# Reading an antibody interface on S-protein homolog 7

The surface covered by this antibody Fv is a stretch of strands and flanking loops on S-protein homolog 7 from Arabidopsis thaliana. Exposed aromatic and aliphatic side chains lie among arginines, with an acidic loop at one side.

The target: SKLFPKNQLYFRNSFNRNYDILTVHCKSDKDDLGIHTVARSYVYFFKFGDSIFGDTEIVCTLNHGVSATKYKVTFTAYKESRFVIRFGAIKIWEARDDGIYLTDEDHDAVKMYGW

The starting Fv: VH: EVQLVESGGGLVQPGGSLRLSCAASGFTGGIRVMNWVRQAPGKGLEWVGEIFRFYRLITTHYAESVKGRFTISRDDSKNSLYLQMNSLKTEDTAVYYCARTYIEEYETGIRDLGFDPWGQGTTVTVSS VL: DIVMTQTPLSLSVTPGQPASISCKSSQSLLLSDGRTYLNWVLQKPGQSPQRLIYEGSNRASGVPDRFSGSGSGTDFTLKISRVEAEDVGVYYCMQTLGIPTFGQGTKLEIK

Folding the sequences together gives this model.
């Protein structure tokens, strides 16, 4: 049977270096989704529904780096809109050497954060 | 079932340009990763570059030996992948293959099952 | 780049006998996700390469069970329990942890 479309968040490692592994740790108000490692060109993703209270927010911490150099950025990867018709959102976060980029169904990739 | 067919190979002089094509069929939606791999006469396999596609996200990476000279692009209307090769050198002489990274989705990620399928190859000869 | 080193580079085997090919990587291909980013590829004479083993030990669809992959970390082995005539060709190991790189290849011939 058909279910209401779920939201989907994708996290891709697009670093140029062979050993630069991306670590993704996402949490919502109620759930800790755990730590996931993502090799170069690979993708971690998960699906989730919005809260009936209209307050779904997913906060993620991305880490990467080699040897002594480490980078860490924490940001809101998804926040439910109160003014948009409920459709499953698709957000694609890509980690690149120079920052964290966001792409969705309607928009080309845009750099959202630096390291 | 995914099928790949390369074309566009030929004889070209050093410094010249050539565009290879990879016609793909049988793809379903989702994440697509395509690769170019080459094989010089009597030698082993060498990865050339990749293109990652998912929704509006398109990202390419290249082997150091071809960076700045080769460009991977696509034509969605023809379901085709291209390799534009500029400033060709004699060491670029090879059979060029396109190959798909076989992606299998599971609960929280993708699984890389290696390169499958491979195309039949197209030959590029760079010689005076 | 991750360097992949194969031994031997050439192997001549009597039909029905076992064969073993070694592959060593310059760094570990085992990640904390529990996956081993090693593949084996076969190129039969006059043909395109074809997938044989993925994730170190999983056989691709259609690959006979006489083929097996093993190893961890930096040392990997492809074994053929009983070599058949159709097994001739060049075997490559390939890593996908980083920018893909191949071993030099091992040519398998029937004696």
């Amino acid at each position: 049977s058909k279910l209401f479309p779920k939201n989907q968040l994708y996290f891709r490692n697009s670093f140029n270096r062979n050993y630069d592994i991306l670590t993704v740790h996402c949490k919502s108000d109620k759930d800790d989704l755990g730590i996931h490692t993502v090799a170069r060109s690979y993708v971690y993703f998960f699906k989730f529904g919005d809260s009936i209270f209209g307050d779904t927010e997913i906060v993620c911490t991305l880490n990467h780096g080699v040897s002594a150099t480490k980078y860490k950025v924490t940001f809101t990867a998804y926040k439910e809109s109160r003014f948009v018709i409920r459709f499953g959102a698709i957000k694609i976060w890509e980690a690149r050497d120079d920052g964290i980029y966001l792409t969705d169904e309607d928009h080309d990739a845009v750099k959202m954060y630096g390291w | 079932e995914v099928q790949l067919v390369e074309s566009g190979g030929g004889l070209v002089q050093p410094g010249g340009s050539l565009r290879l094509s990879c016609a793909a069929s049988g793809f379903t939606g989702g994440i697509r990763v395509m690769n170019w791999v080459r094989q010089a006469p009597g030698k082993g396999l060498e990865w050339v570059g990749e293109i990652f596609r998912f929704y509006r996200l398109i990202t390419t990476h290249y082997a150091e030996s071809v960076k700045g000279r080769f460009t991977i692009s696509r034509d969605d209307s023809k379901n085709s992948l291209y390799l534009q090769m500029n400033s060709l050198k004699t060491e670029d002489t090879a059979v060029y293959y396109c190959a798909r990274t076989y992606i299998e989705e599971y609960e929280t990620g993708i699984r890389d099952l290696g390169f499958d399928p491979w195309g039949q190859g197209t030959t590029v000869t760079v010689s005076s | 780049d991750i360097v992949m080193t194969q031994t031997p580079l050439s192997l001549s085997v009597t039909p029905g006998q076992p064969a073993s090919i070694s592959c060593k990587s310059s760094q570990s291909l085992l990640l904390s996700d529990g996956r081993t980013y090693l593949n084996w590829v076969l190129q039969k004479p006059g043909q395109s390469p074809q997938r044989l083993i993925y994730e170190g030990s999983n056989r691709a669809s259609g690959v006979p069970d006489r083929f097996s992959g093993s190893g961890s970390g930096t040392d990997f082995t492809l074994k053929i329990s009983r070599v058949e005539a159709e097994d001739v060709g060049v075997y490559y190991c390939m890593q996908t942890l980083g920018i893909p790189t191949f071993g030099q290849g091992t040519k398998l011939e029937i004696k």

All structures and binding changes here come from a predictive model and its scoring of the interface, not from experiments. Binder residues carry H: or L: for the heavy or light chain, target residues have no prefix, and numbering is sequential along each chain. Each mutant is compared with the parent sequence, the best design so far.

## Around the target's arginines

What does H:E50Q/H:T59N do in CDR-H2? Predicted affinity is lower, and the parent sequence stays. H:E50 forms salt bridges with R12 and R40, whereas glutamine keeps only the hydrogen bond to S41. H:N59 retains the threonine's bond to E94 and also reaches R12. Losing a negative charge beside these arginines is the likely cost, although the replacements are not tested separately.

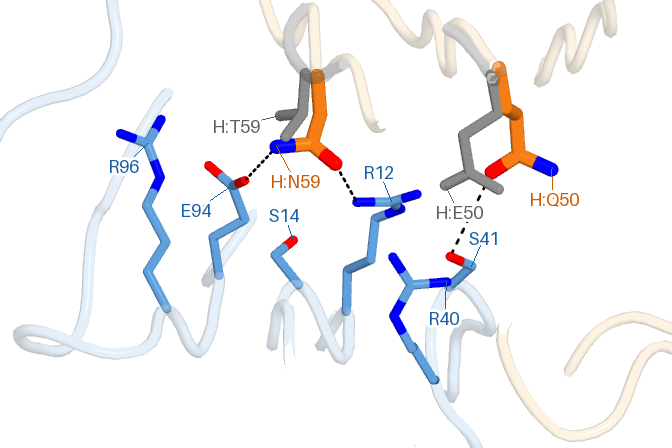
H:E50Q/H:T59N near R12, R40, S41 and E94, with old side chains in gray, new ones in orange and target residues in blue. Here and below, any dashes link polar atoms that lie close in one sampled model; the discussion ignores those that don't recur across predictions.

How does L:L97I/L:I99T fare in CDR-L3? It is inferior by the score and is dropped. L:I97 settles against Y19 and I21 and makes a backbone hydrogen bond with R40, where leucine only grazed the surface. L:T99 adds a bond to N18 but gives up isoleucine's packing against R40, and H:T108 loses contact with Y44. The lost packing may outweigh the additions.

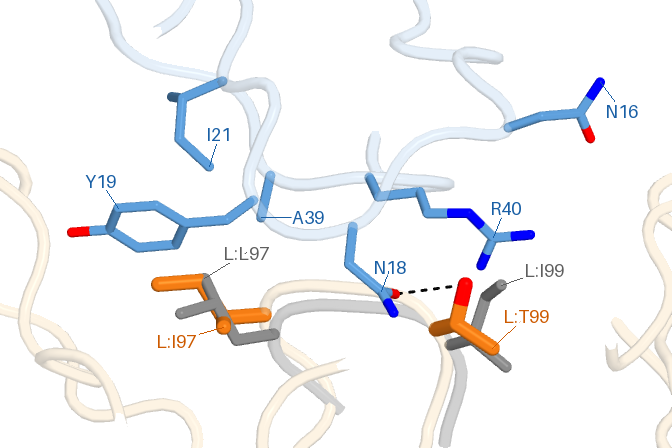
L:L97I/L:I99T with N18, Y19, I21 and R40.

## The patches at Y42 and I92

What follows from an aromatic ring in CDR-H3, H:I103F? Predicted affinity is higher, and this mutant becomes the parent sequence. Isoleucine has no lasting contact with the target, while phenylalanine reaches Y42. The larger, flat side chain plausibly bridges a gap to the tyrosine ring.

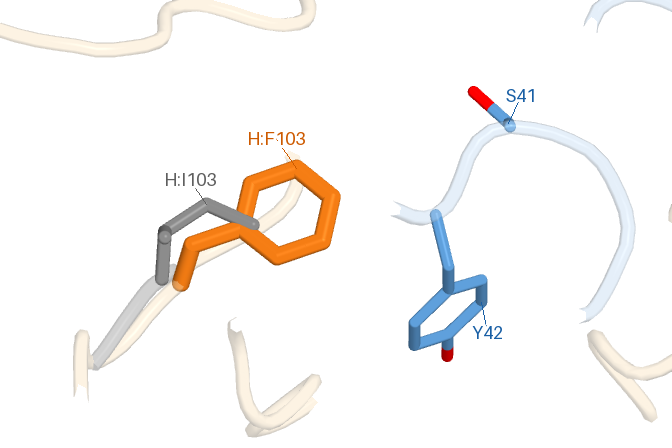
H:I103F beside S41 and Y42.

And if a ring is removed from CDR-H2, by H:F54L? The replacement is computed to be slightly unfavorable and is not kept. Leucine lies against Y10 and I92 just as phenylalanine does, though perhaps less fully. Nearby contacts also shift: H:Y55 gains Q8 and Y10 but leaves E105.

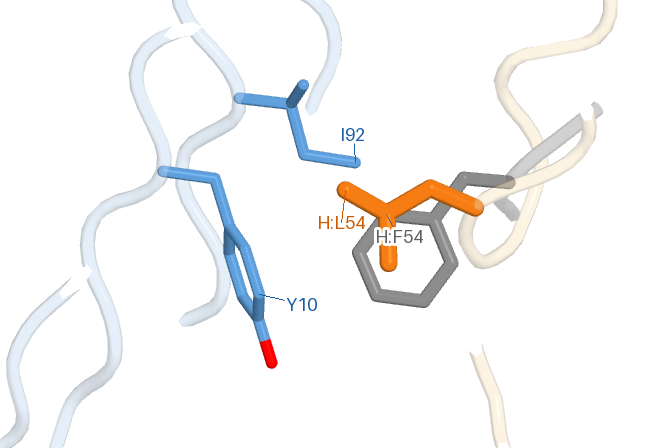
H:F54L against Y10 and I92.

Where does H:G30D/H:L57A rank? It is slightly superior by the score, so both replacements carry forward. Position H:30, in CDR-H1, has no steady partner before or after. In CDR-H2, leucine rests against E94 and T103, and alanine against I92 and T103. Less hydrocarbon beside the charged E94 may help, but the aspartate could also contribute indirectly.

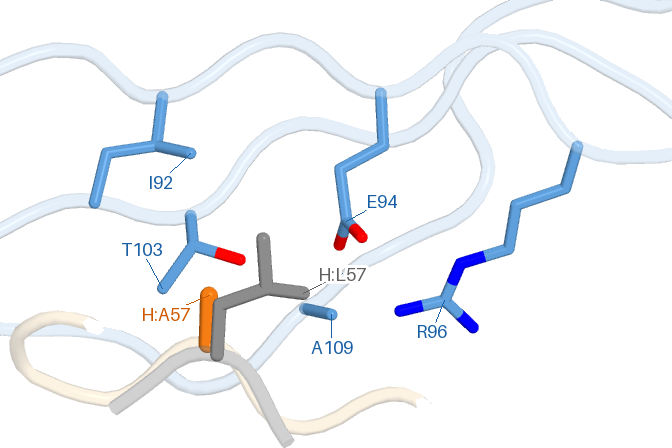
H:L57A among I92, E94, R96 and T103.

## CDR-H3 and its neighboring loops

What happens when a CDR-H2 replacement accompanies three in CDR-H3, as H:F54L/H:Y106T/H:T108N/H:G109M? Predicted affinity is about the same, and the parent sequence stands. H:M109 packs against Y42 and Y44, where glycine offered little. H:N108 preserves the Y44 contact and the backbone bond to F45, H:T106 still only brushes F45, and H:L54 keeps Y10 and I92. Small gains and losses may cancel.

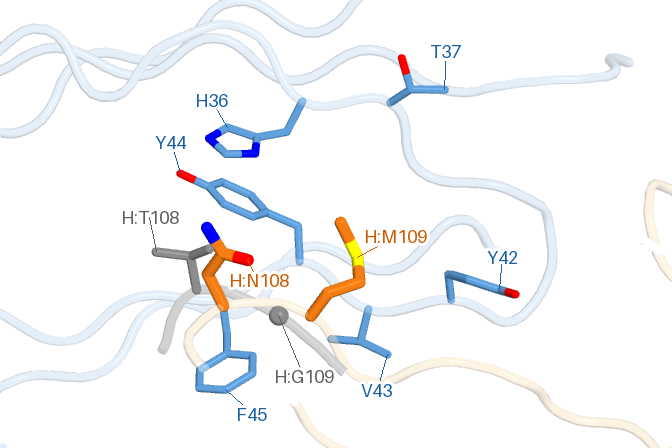
H:T108N/H:G109M along Y42, V43, Y44 and F45.

How does the interface respond to the larger aromatics of H:Y55W/H:I58Y/H:D112Y/L:L31F? This mutant is expected to be a far weaker binder and is discarded. H:Y112 trades aspartate's hydrogen bond to Y42 for one to the S41 backbone, and in CDR-L1, L:F31 meets V38 and A39 instead of I21 and T37. In CDR-H2, H:W55 stays on I90 and I92, and H:Y58 remains at the fringe of R96. Elsewhere, H:E50 loses its salt bridge to R40 and H:T59 its bond to E94. The added bulk may push these polar pairs apart, though no single replacement can be blamed.

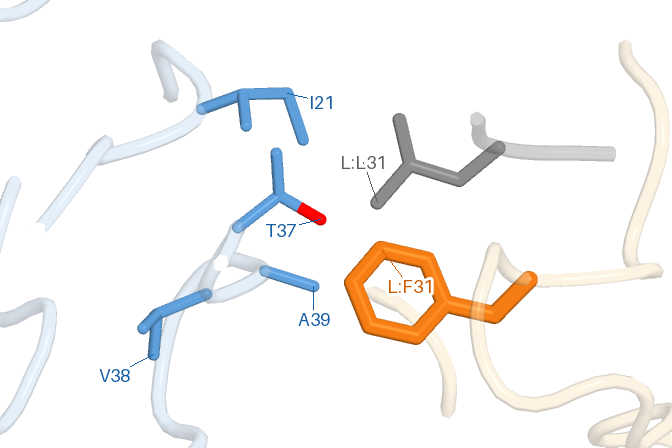
L:L31F near I21, T37, V38 and A39.

What about H:V33S/H:F54L/H:Y106T/H:G109E, spread over all three heavy-chain CDRs? It is computed to be slightly favorable and becomes the parent sequence. H:S33 gives up valine's faint contact with R12 and S41, H:L54 holds Y10 and I92, and positions H:106 and H:109 still only skim the target. The clearer gains belong to neighbors, as H:Y55 and H:I110 reach Y10 and H:R111 reaches Y42. The loops may be settling differently, but the credit belongs to the set, especially as H:F54L alone was slightly unfavorable in an earlier parent sequence.

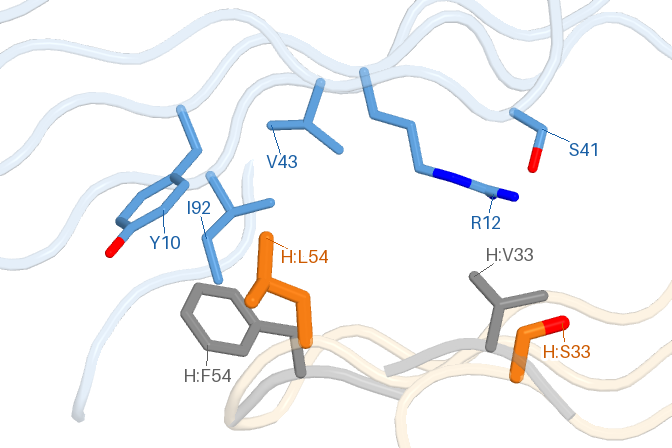
H:V33S/H:F54L with Y10, R12, S41 and I92.

## Near E94 and along the Y42–F45 strand

What comes of H:G29S/H:A57S/L:D33N/L:I99G? The score is essentially level, and none is retained. H:S57 adds a hydrogen bond to E94 while keeping alanine's packing. L:G99 exchanges packing against N16 and R17 for a backbone bond to N18. In the first CDR of each chain, H:S29 stays clear of the target and L:N33 just reaches T37.

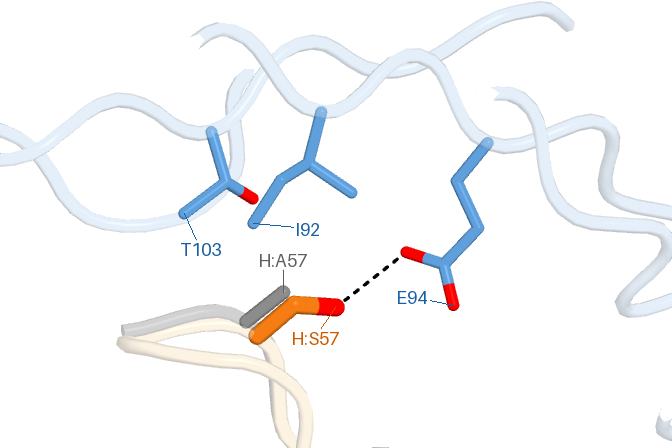
H:A57S, from the combined mutant, with I92, E94 and T103.

Does H:T106I, which makes a CDR-H3 side chain nonpolar, matter? Predicted affinity hardly moves, so threonine stays. It only grazes F45, and isoleucine finds no steady contact, which suggests that this side chain contributes little.

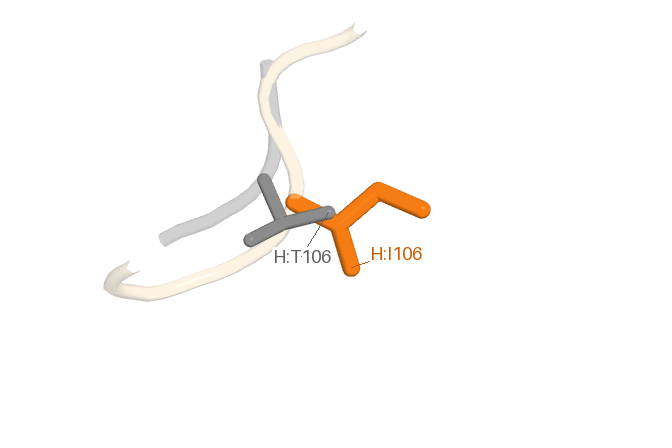
H:T106I, with no target residue close enough to be drawn.

What does H:A57S do on its own? It is computed to be neutral, and alanine remains. Serine again keeps I92 and T103 and bonds to E94. A hydroxyl must give up bonds to water to make such a contact, which may be why it brings no net gain.

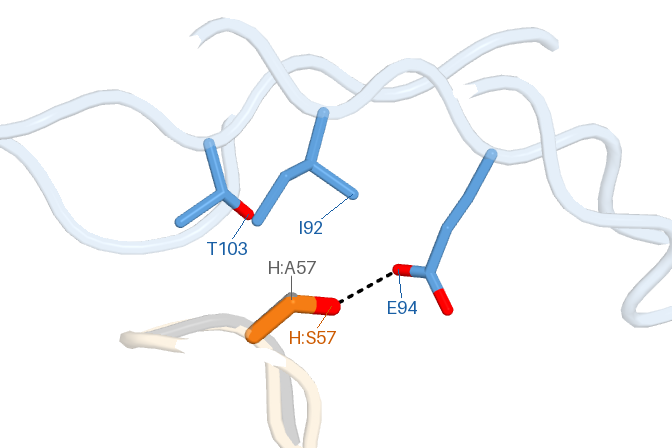
H:A57S alone, beside I92, E94 and T103.

How does H:F52W/L:R35F, in CDR-H2 and CDR-L1, compare? It is slightly inferior by the score and is set aside. Tryptophan keeps phenylalanine's contact with R12 and adds E94, while L:F35 loses arginine's light touch on Y42. H:I110 also leaves Y10, and H:D112 loses its bond to S41. Accommodating the new rings may disturb CDR-H3, but their effects cannot be separated.

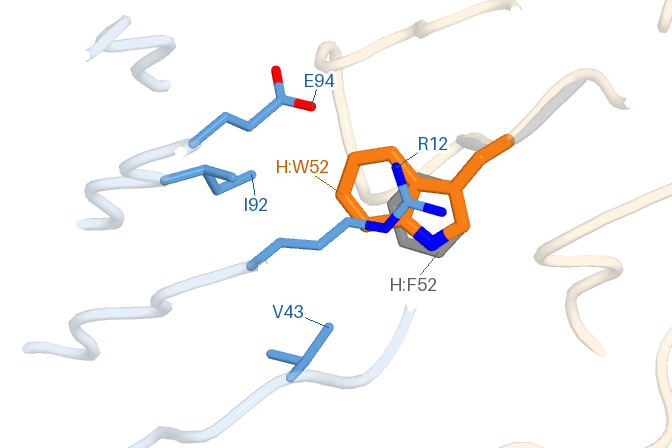
H:F52W among R12, V43, I92 and E94.

What if H:T108V swaps a hydroxyl for a methyl group? The mutant is expected to bind about as well, and threonine is kept. Valine loses the packing against Y44, but the backbone bond to F45 persists, as it does with asparagine. The main chain seems to matter more here than the side chain.

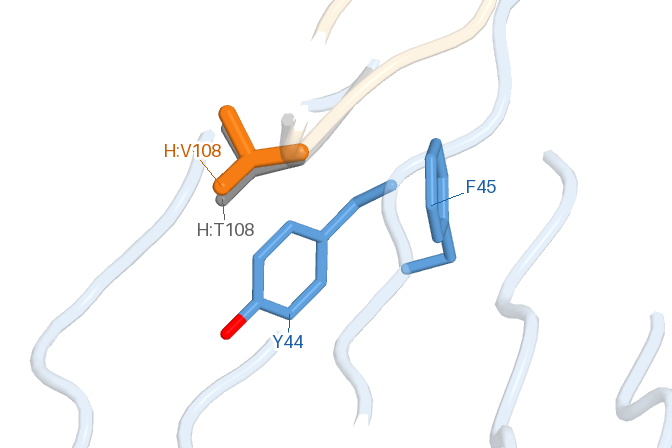
H:T108V next to Y44 and F45.

And what does H:E109M do at the adjacent position? Predicted affinity is about unchanged, so glutamate stays. Methionine lies against Y42 and Y44, whereas glutamate scarcely reaches V43 and F45. Meanwhile, R17 gains a salt bridge with H:E64 but comes close to the positive H:K67. The contacts do not settle why the extra packing earns nothing.

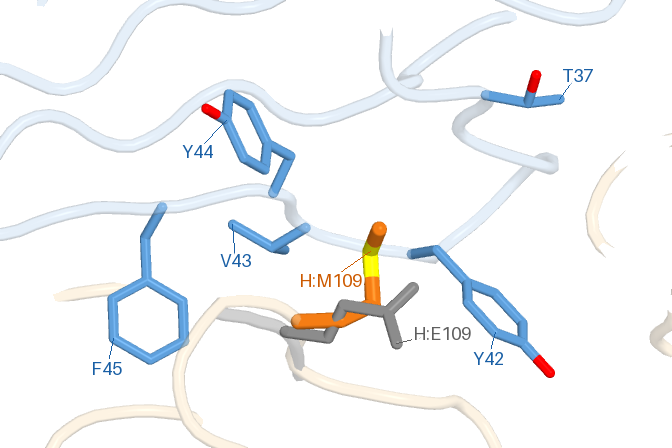
H:E109M with Y42, V43, Y44 and F45.

## The whole interface

The best design overall carries H:G30D/H:V33S/H:F54L/H:L57A/H:I103F/H:Y106T/H:G109E, with the light chain unchanged. Its predicted affinity is far higher than that of the starting Fv, and its interface is modelled with confidence.

Its sequence: VH: EVQLVESGGGLVQPGGSLRLSCAASGFTGDIRSMNWVRQAPGKGLEWVGEIFRLYRAITTHYAESVKGRFTISRDDSKNSLYLQMNSLKTEDTAVYYCARTYFEETETEIRDLGFDPWGQGTTVTVSS VL: DIVMTQTPLSLSVTPGQPASISCKSSQSLLLSDGRTYLNWVLQKPGQSPQRLIYEGSNRASGVPDRFSGSGSGTDFTLKISRVEAEDVGVYYCMQTLGIPTFGQGTKLEIK

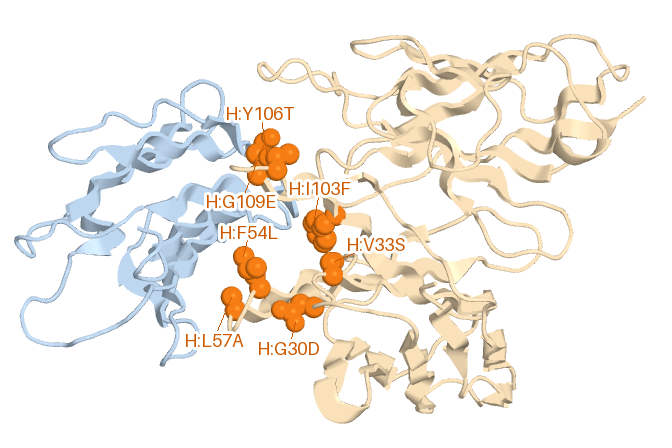
The final complex, with the target in pale blue, the binder in pale orange and side chains that differ from the start as orange spheres.

What, then, does this target want? The predictions favor a CDR-H3 whose backbone pairs with V43 and F45 through H:I110 and H:T108, while H:R111, H:D112 and L:Y37 surround Y42. Phenylalanine at H:103 is the only replacement computed to be favorable by itself, although its contact with Y42 is not a steady feature of the final model.

In CDR-H2, the favored designs keep an acid at H:50 facing R40, phenylalanine at H:52 against R12, arginine at H:56 by D108 and a hydrogen-bond donor at H:59 for E94. Hydrophobic side chains at H:54 and H:55 cover Y10, I90 and I92, and a small residue suffices at H:57.

Positions H:106, H:108 and H:109 appear tolerant of varied side chains. The predictions argue against combinations that neutralize H:E50 or crowd already occupied sites with larger aromatics, and they often give no reward for an added contact.